Student: Which surface of the target, a response regulator receiver domain from Pasteurellaceae, does this minibinder cover?

Target: MNKILIVEDQEEKRNEIEKFILSLDIKAEINNKTSLRGALKEISNNQSAYSLIILDMSLPSYDPSEDDINGGEPESFAGAEILSQMHLRHINIPTIVITQFSKFIGVNVEFKDLDKLFNSKYCDFYKGSIFYNSIDNKWKKELDQLISNLFLKEIN

Starting binder: GWRLVSKTFISGDGEEPLTKEVLEEIVKELVKALEEEDVDKEFLKKIAEKHKVEEVFVFIEEPSEKTLGALLIVIDKDGNWYHLLFRAEKEN

Predicted complex (target, then binder):
Amino acid sequence: MNKILIVEDQEEKRNEIEKFILSLDIKAEINNKTSLRGALKEISNNQSAYSLIILDMSLPSYDPSEDDINGGEPESFAGAEILSQMHLRHINIPTIVITQFSKFIGVNVEFKDLDKLFNSKYCDFYKGSIFYNSIDNKWKKELDQLISNLFLKEIN
Amino acid sequence: GWRLVSKTFISGDGEEPLTKEVLEEIVKELVKALEEEDVDKEFLKKIAEKHKVEEVFVFIEEPSEKTLGALLIVIDKDGNWYHLLFRAEKEN
Repeated sequence: MNKILIVEDQEEKRNEIEKFILSLDIKAEINNKTSLRGALKEISNNQSAYSLIILDMSLPSYDPSEDDINGGEPESFAGAEILSQMHLRHINIPTIVITQFSKFIGVNVEFKDLDKLFNSKYCDFYKGSIFYNSIDNKWKKELDQLISNLFLKEIN
Repeated sequence: GWRLVSKTFISGDGEEPLTKEVLEEIVKELVKALEEEDVDKEFLKKIAEKHKVEEVFVFIEEPSEKTLGALLIVIDKDGNWYHLLFRAEKEN
């Protein structure tokens, strides 16, 4: 049984990712977290339980509550804190980023540059990034390939 | 112009790290440069030289026309990484 954590606050995107993973020919148990703090707590408390983390960059800081149903305003690069904390704590759970950005501005701001930095720093667990678009199926093909590479074992 | 509305320090690598004061100064310089539309590779190199660090990266997203969210990554001469998230809003 492969235990997978999906860290994603947008319900539709989260449900599509979960549905797709469950359609693959792997035995998967999926847990979800929707905030930065919720995810960090789950990862820290369950380090040996998870085989894979699916991580969005943009996340609210806290879980929703009766007083704050959105858990605070989303932080565009909150997923980077999860990667950094995993690195600092030597938590080496394979992690795939699936993210969608509204608009980049500024100097040298392309996702490929951020992907290169993550690859160089977090190579022990970072497996790559996938750009999510709800209109097409490209993210599904890319996710299938990455998951297959992680869980495909040939015993000789 | 852009007005800084929040900043969140993410932990760094090293135990004797670049100080929070240095990181805050870099953020202030970046926000001021964004107001003047002067952030480019040469500016970032000058920031790195001024603060005696190896490299400064900034990644910026505009979730809306009036807000931006950014990730600052600073790499010191020893190869330690420092991360800071900041957010700014557009002034009328």

Tutor: Its strands lie across two target helices and neighboring loops, covering hydrophobic Phe77, Val109, Leu114 and Leu117 and polar Ser76, Glu81 and Lys121. Every structure and binding verdict here comes from computation, not experiment. Each mutant is built on the best design so far and compared with it.

Student: Binder Val39 rests on target Val107, while Glu61 hydrogen-bonds to Ser76 and Ser102 and touches Phe77 and Phe101. Val39→Gln with Glu61→Asp: predicted gain, loss or wash?

Tutor: A wash, so the starting design stays. Gln39 only grazes Val107, but the shorter Asp61 keeps glutamate's partners and adds a hydrogen bond to target Lys103's backbone, probably preserving its role.

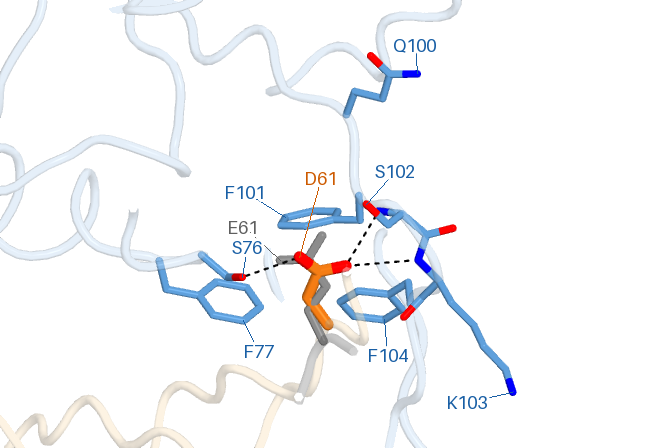
Glu61→Asp near target Ser76, Phe77 and Lys103, with the old side chain gray, the new one orange and target residues blue. Each close-up shows one of several predicted models, with close polar atoms joined by dashes; only those that persist from model to model count as bonds in the text.

Student: Binder Pro63 skims target Ser76 and Ser102, and Trp81 lies against Leu117 and Lys121. Would Pro63→Glu with Trp81→Gln strengthen predicted binding?

Tutor: Yes, and both carry forward. Glu63 hydrogen-bonds to Ser76's side chain and backbone. Gln81 keeps tryptophan's packing partners and adds hydrogen bonds to Leu117's backbone and Lys121. Both sites seem to welcome polar partners, though neither mutation is tested alone.

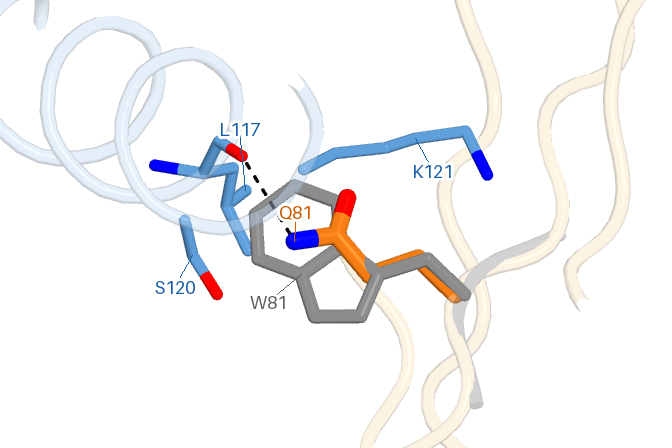
Trp81→Gln near target Leu117, Ser120 and Lys121, with the old binder laid onto the new pose.

Student: Binder Glu61 now packs and hydrogen-bonds with target Ser76, and Gly69 hardly reaches Ser76 or Phe77. Do Glu61→Ser and Gly69→Ile make a better or worse binder in the model?

Tutor: A far worse one. Ser61 retains the hydrogen bond and Ile69 meets Phe77, but binder positions 60, 61 and 63 lose packing. Perhaps a branched side chain crowds the space glycine leaves.

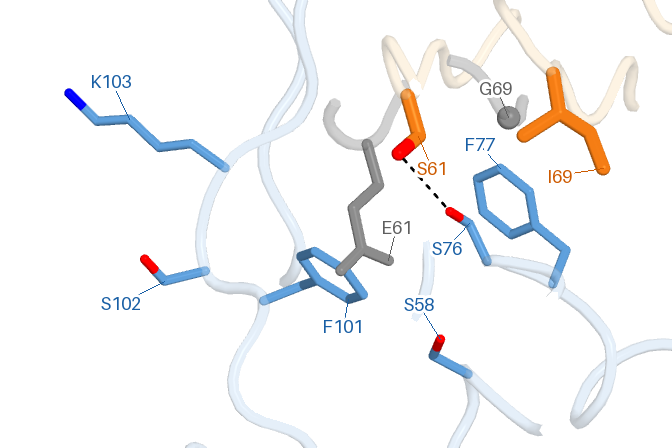
Glu61→Ser and Gly69→Ile near target Ser76, Phe77 and Phe101.

Student: Binder Gln81 hydrogen-bonds to target Leu117 and Lys121, and His83 nestles against Phe118, Lys121 and Tyr122. Gain, loss or wash for Gln81→Val with His83→Trp?

Tutor: A large predicted loss. Trp83 keeps histidine's neighbors, but Val81 only brushes Lys121, and binder Ile10 and Ser11 lose contacts too. Valine is probably too short and nonpolar to replace glutamine.

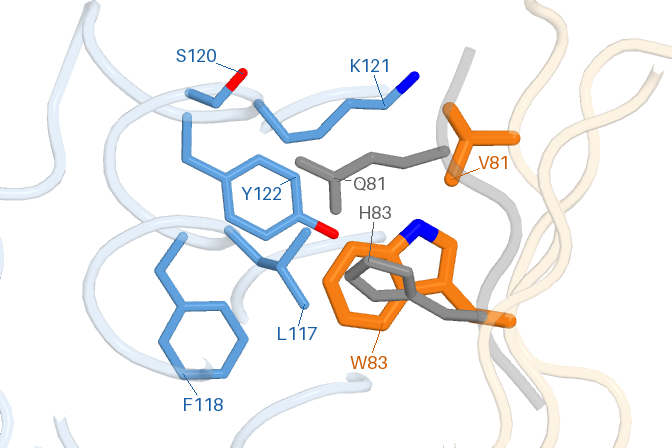
His83→Trp and Gln81→Val near target Leu117, Phe118, Lys121 and Tyr122.

Student: Binder Phe59 sits among target Phe77, Phe104, Val109, Asp113, Leu114 and Leu117, and Leu71 touches Phe77 and Phe118. Would Phe59→Leu with Leu71→Lys tighten modelled binding?

Tutor: No, it would weaken sharply. The model finds no reliable placement for the binder, so new contacts are unknown. Shrinking an aromatic and putting a charge into this greasy patch could both hurt.

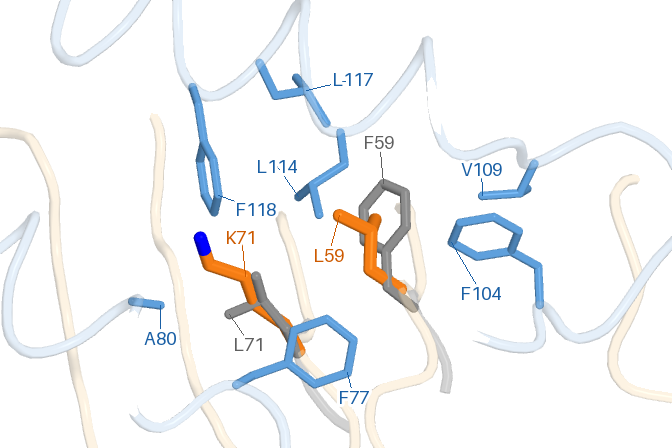
Phe59→Leu and Leu71→Lys laid onto the earlier pose, near target Phe77, Leu114 and Phe118.

Student: Back at binder Gln81 and His83, which cover target Leu117, Phe118, Lys121 and Tyr122, are Gln81→Tyr and His83→Glu better or worse?

Tutor: Predicted worse. Tyr81 keeps the packing and hydrogen-bonds to Ser120, while Glu83 hydrogen-bonds to Tyr122. These apparently don't repay the loss of glutamine's hydrogen bonds and histidine's packing.

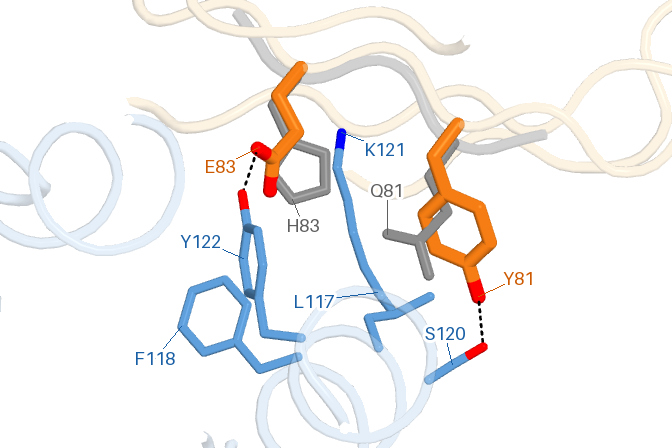
Gln81→Tyr and His83→Glu near target Leu117, Ser120 and Tyr122.

Student: Binder Gln81 bonds to target Leu117's backbone, and Leu85 leans on Phe77. Gain, loss or wash for Gln81→Glu with Leu85→Glu?

Tutor: A heavy predicted loss, with no trustworthy pose. Glutamate lacks the amide hydrogens that glutamine can donate to a backbone carbonyl. At position 85, it might also be repelled by target Glu75 and Glu81.

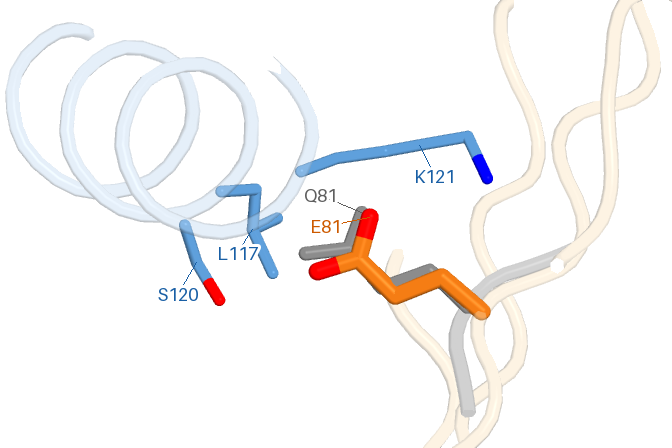
Gln81→Glu laid onto the earlier pose, near target Leu117, Ser120 and Lys121.

Student: Binder Glu61 and Glu63 both hydrogen-bond to target Ser76. Would Glu61→Ile with Glu63→Ile strengthen binding?

Tutor: No, it is expected to weaken. Ile61 finds Phe77 and Phe101, but Ile63 scarcely reaches Ser76. Neither side chain can hydrogen-bond, so the likely cost is leaving that serine without either partner.

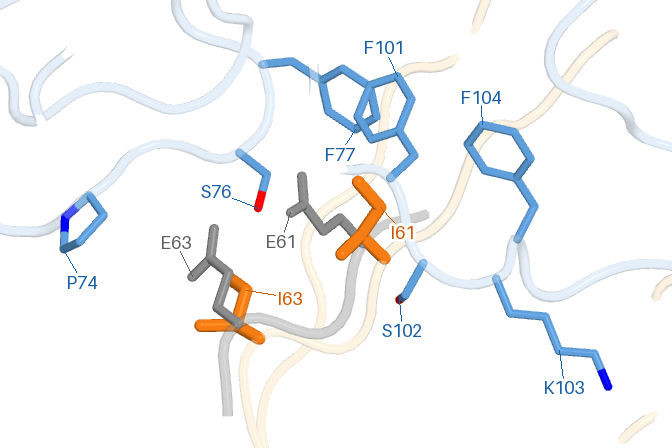
Glu61→Ile and Glu63→Ile near target Ser76, Phe77 and Phe101.

Student: Binder Ser11 hydrogen-bonds to target Lys121, and His83 packs against Phe118, Lys121 and Tyr122. Better or worse with Ser11→His and His83→Asp?

Tutor: Much worse in the prediction. His11 reaches Ser84 and Leu88, and Asp83 hydrogen-bonds to Tyr122, but both give up Lys121, and binder Gln81 loses Leu117. The hold on this target helix seems to loosen.

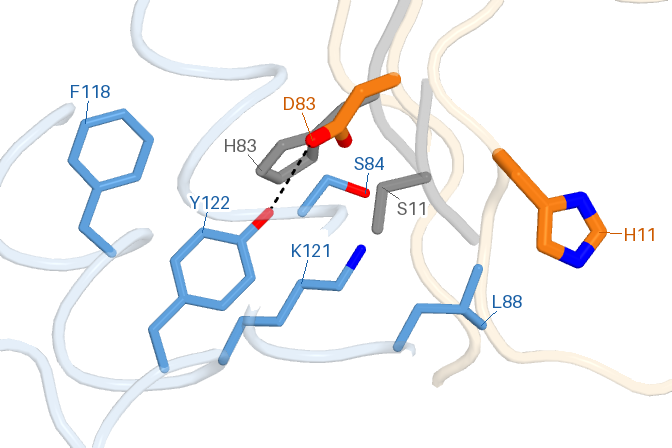
Ser11→His and His83→Asp near target Ser84, Leu88, Lys121 and Tyr122.

Student: Binder Asp13 forms a salt bridge with target Lys121, and Ile73 touches Leu117. Asp13→Tyr with Ile73→Trp: gain, loss or wash?

Tutor: A large computed loss. Tyr13 lies against target His87 and Lys121, and Trp73 spreads over Leu117, Phe118 and Lys121. But the salt bridge disappears, as do binder Ser11's hydrogen bond to Lys121 and Gln81's to Leu117. The added bulk may displace those polar pairings.

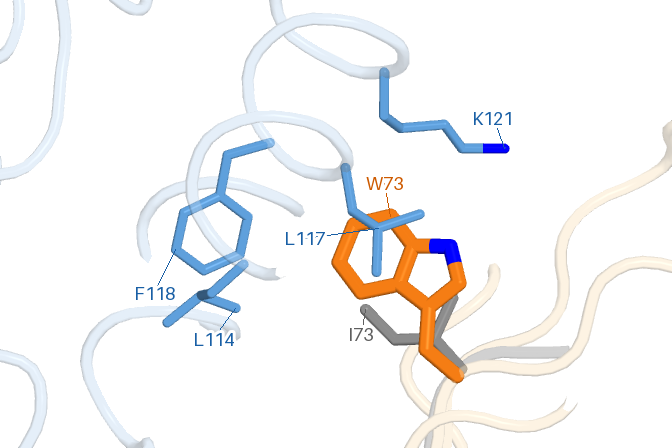
Ile73→Trp near target Leu114, Leu117, Phe118 and Lys121.

Student: Binder Ile10 touches target Ala80 and bonds through its backbone to Ser84, while Glu61 holds Ser76. Would Ile10→Leu with Glu61→Arg strengthen predicted binding?

Tutor: Yes, and this becomes the best design so far. Leu10 packs along target Ala80, Glu81 and Ser84, and Arg61 stretches across Ser76, Phe77, Phe101 and Phe104. Arginine's long chain and flat, charged tip suit aromatic rings. Broader packing at either site may outweigh the loss of binder Glu62's salt bridge to Lys103.

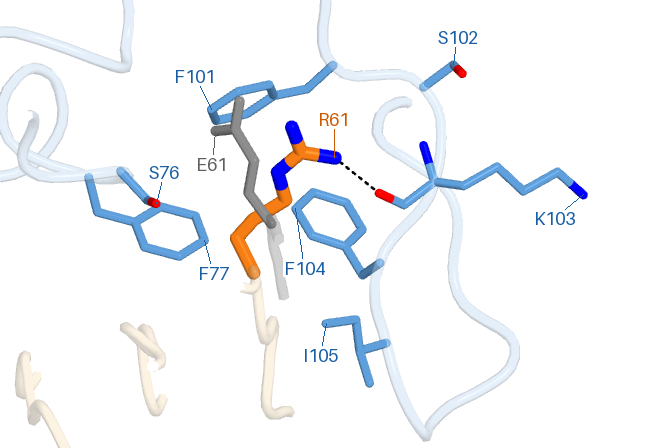
Glu61→Arg near target Ser76, Phe77, Phe101 and Phe104.

Student: Binder Phe59 fills the hydrophobic patch around target Leu114, whereas Arg87 only skirts Pro74 and Glu75. Better or worse with Phe59→Leu and Arg87→Thr?

Tutor: Worse, by prediction. Leu59 touches Phe77, Phe101 and Phe104 but lets go of Val109, Asp113, Leu114 and Leu117. Thr87 makes no lasting contact. Since Arg87 touches so little, the missing ring is the likelier cause.

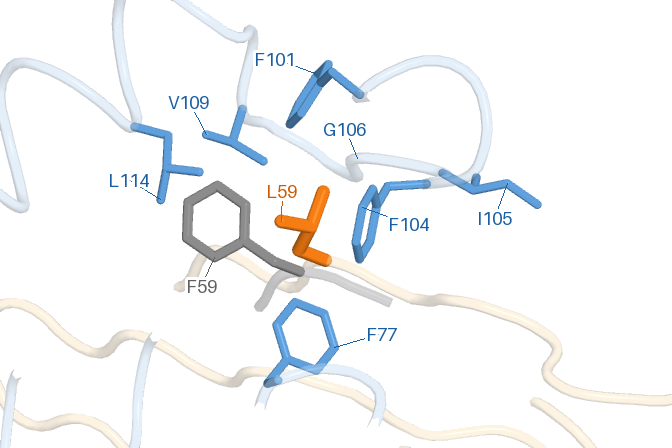
Phe59→Leu near target Phe77, Phe104, Val109 and Leu114.

Student: Binder Val58 grazes target Val107 and Val109, and His83 rests on Phe118, Lys121 and Tyr122. Gain, loss or wash for Val58→Pro with His83→Gln?

Tutor: A predicted wash, so neither is kept from this mutant. Pro58 stays peripheral, and Gln83 trades packing for a hydrogen bond to Tyr122. A neutral polar side chain seems an acceptable substitute there.

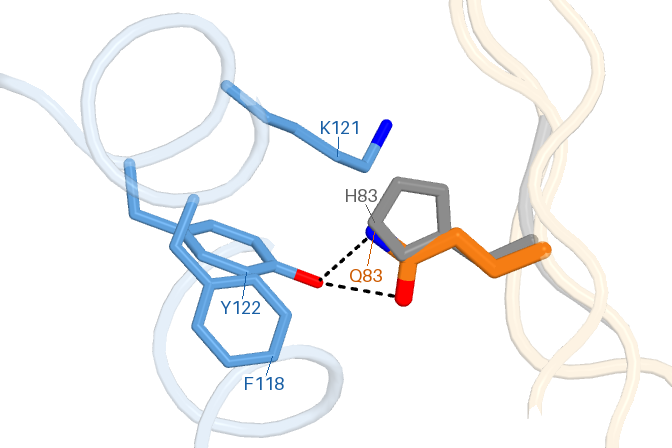
His83→Gln near target Phe118, Lys121 and Tyr122.

Student: Binder Asp40 barely meets target Gly106, and Leu85 contacts Phe77. Would Asp40→Asn with Leu85→Ile strengthen binding?

Tutor: No, predicted binding stays about the same, and neither is adopted. Asn40 only brushes Val107, and Ile85 still touches Phe77, as befits a hydrophobic residue of the same size.

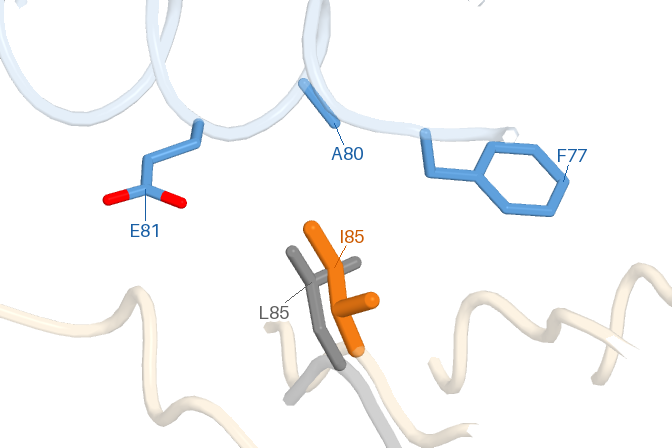
Leu85→Ile near target Phe77, Ala80 and Glu81.

Student: Binder Glu63 hydrogen-bonds to target Ser76, and Gln81 to Leu117 and Lys121. Better or worse with Glu63→Tyr and Gln81→Leu?

Tutor: Far worse in the model, which cannot place the binder confidently. Disturbing two separate hydrogen-bonding sites at once is a plausible cause, though there are no contacts to confirm it.

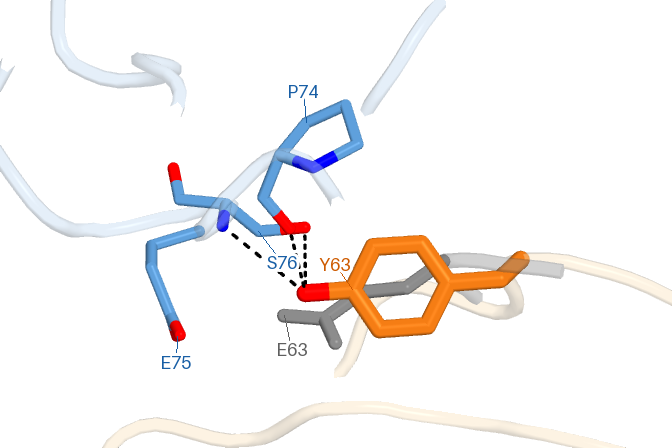
Glu63→Tyr near target Pro74, Glu75 and Ser76.

Student: Binder Arg61 spans target Ser76, Phe77, Phe101 and Phe104, and Leu85 also touches Phe77. Arg61→Ala with Leu85→Arg: gain, loss or wash?

Tutor: A computed wash, so Arg61 and Leu85 stay. Ala61 keeps only Phe77, but Arg85 packs against Phe77 and Ala78 and forms salt bridges with target Glu75 and Glu81. A gain at that acidic edge may offset the lost packing.

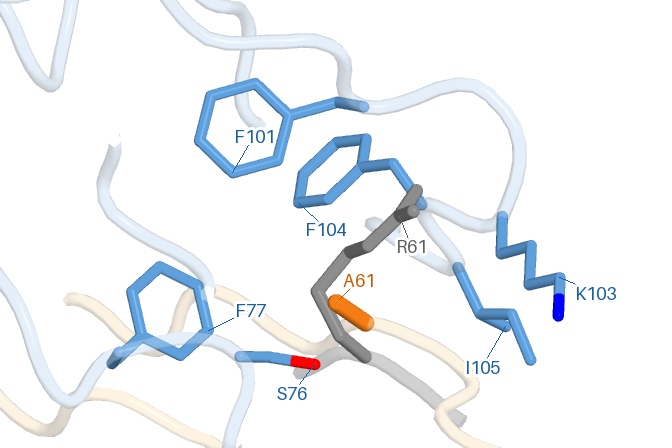
Arg61→Ala near target Ser76, Phe77, Phe101 and Phe104.

Student: With binder Arg61 and Leu85 both against target Phe77, would Arg61→Leu and Leu85→Phe strengthen binding?

Tutor: No, predicted binding falls steeply, and no dependable pose emerges. Phenylalanine may fit poorly where more slender side chains are tolerated, but either mutation could be responsible.

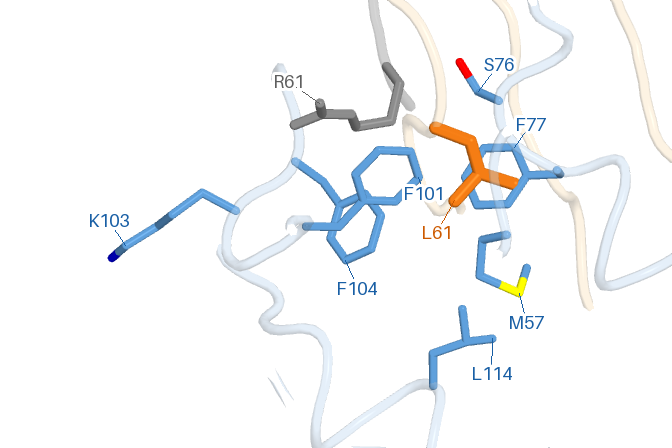
Arg61→Leu laid onto the earlier pose, near target Phe77, Phe101 and Phe104.

Student: Binder Ser11 hydrogen-bonds to target Ser84 and Lys121, and Val58 skims Val107 and Val109. Better or worse with Ser11→Asp and Val58→Pro?

Tutor: Predicted better, and both are kept. Asp11 hydrogen-bonds to Ser84, touches Leu88 and forms a salt bridge with Lys121, while binder Asp13 and His83 gain hydrogen bonds to target His87 and Tyr122. Pro58 remains marginal, as in the earlier wash, so the new charge pairing is the likelier, though unproven, explanation.

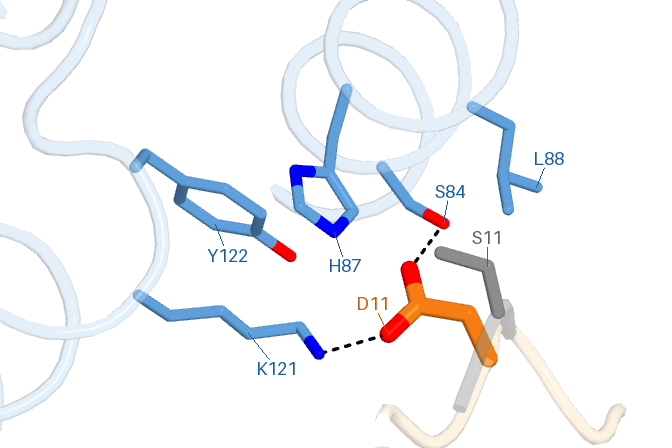
Ser11→Asp near target Ser84, His87, Leu88 and Lys121.

Student: Which design is best overall?

Tutor: That last mutant, combining Ile10→Leu, Ser11→Asp, Val58→Pro, Glu61→Arg, Pro63→Glu and Trp81→Gln. It is predicted to bind far better than the starting design, with a confidently modelled interface.

Final binder: GWRLVSKTFLDGDGEEPLTKEVLEEIVKELVKALEEEDVDKEFLKKIAEKHKVEEVFPFIREESEKTLGALLIVIDKDGNQYHLLFRAEKEN

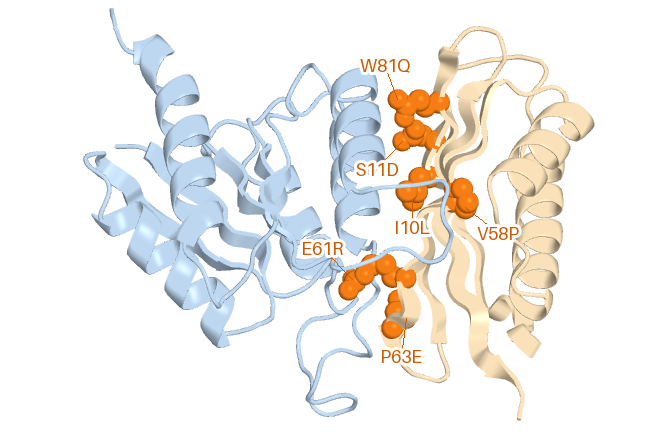
The final complex, with the target pale blue, the binder pale orange and side chains that differ from the start as orange spheres.

Student: So what does this target want from a binder?

Tutor: The predictions favor a hydrophobic center with polar partners around it. Binder Phe59 and Leu71 cover the patch around target Phe77, Leu114 and Phe118, with Phe57 and Ile73 on Leu117, while Ile60 pairs backbone to backbone with target Ile105. Binder Arg61 suits the neighboring aromatic rings, although other residues can serve there, and Leu10 fits along the helix bearing Ser84.

At the edges, they favor binder Glu63 hydrogen-bonding to target Ser76, Gln81 bonding to Leu117's backbone, histidine or glutamine at 83 beside Tyr122, and aspartates at 11 and 13 facing Lys121. Binder position 85 tolerates leucine, isoleucine or arginine.

They disfavor shrinking binder Phe59, charging position 71, replacing Gln81 or Glu63, putting acids at 83 or 85, and adding bulk at 13, 69 or 73. Because the mutations come in pairs, each single-position preference remains an inference.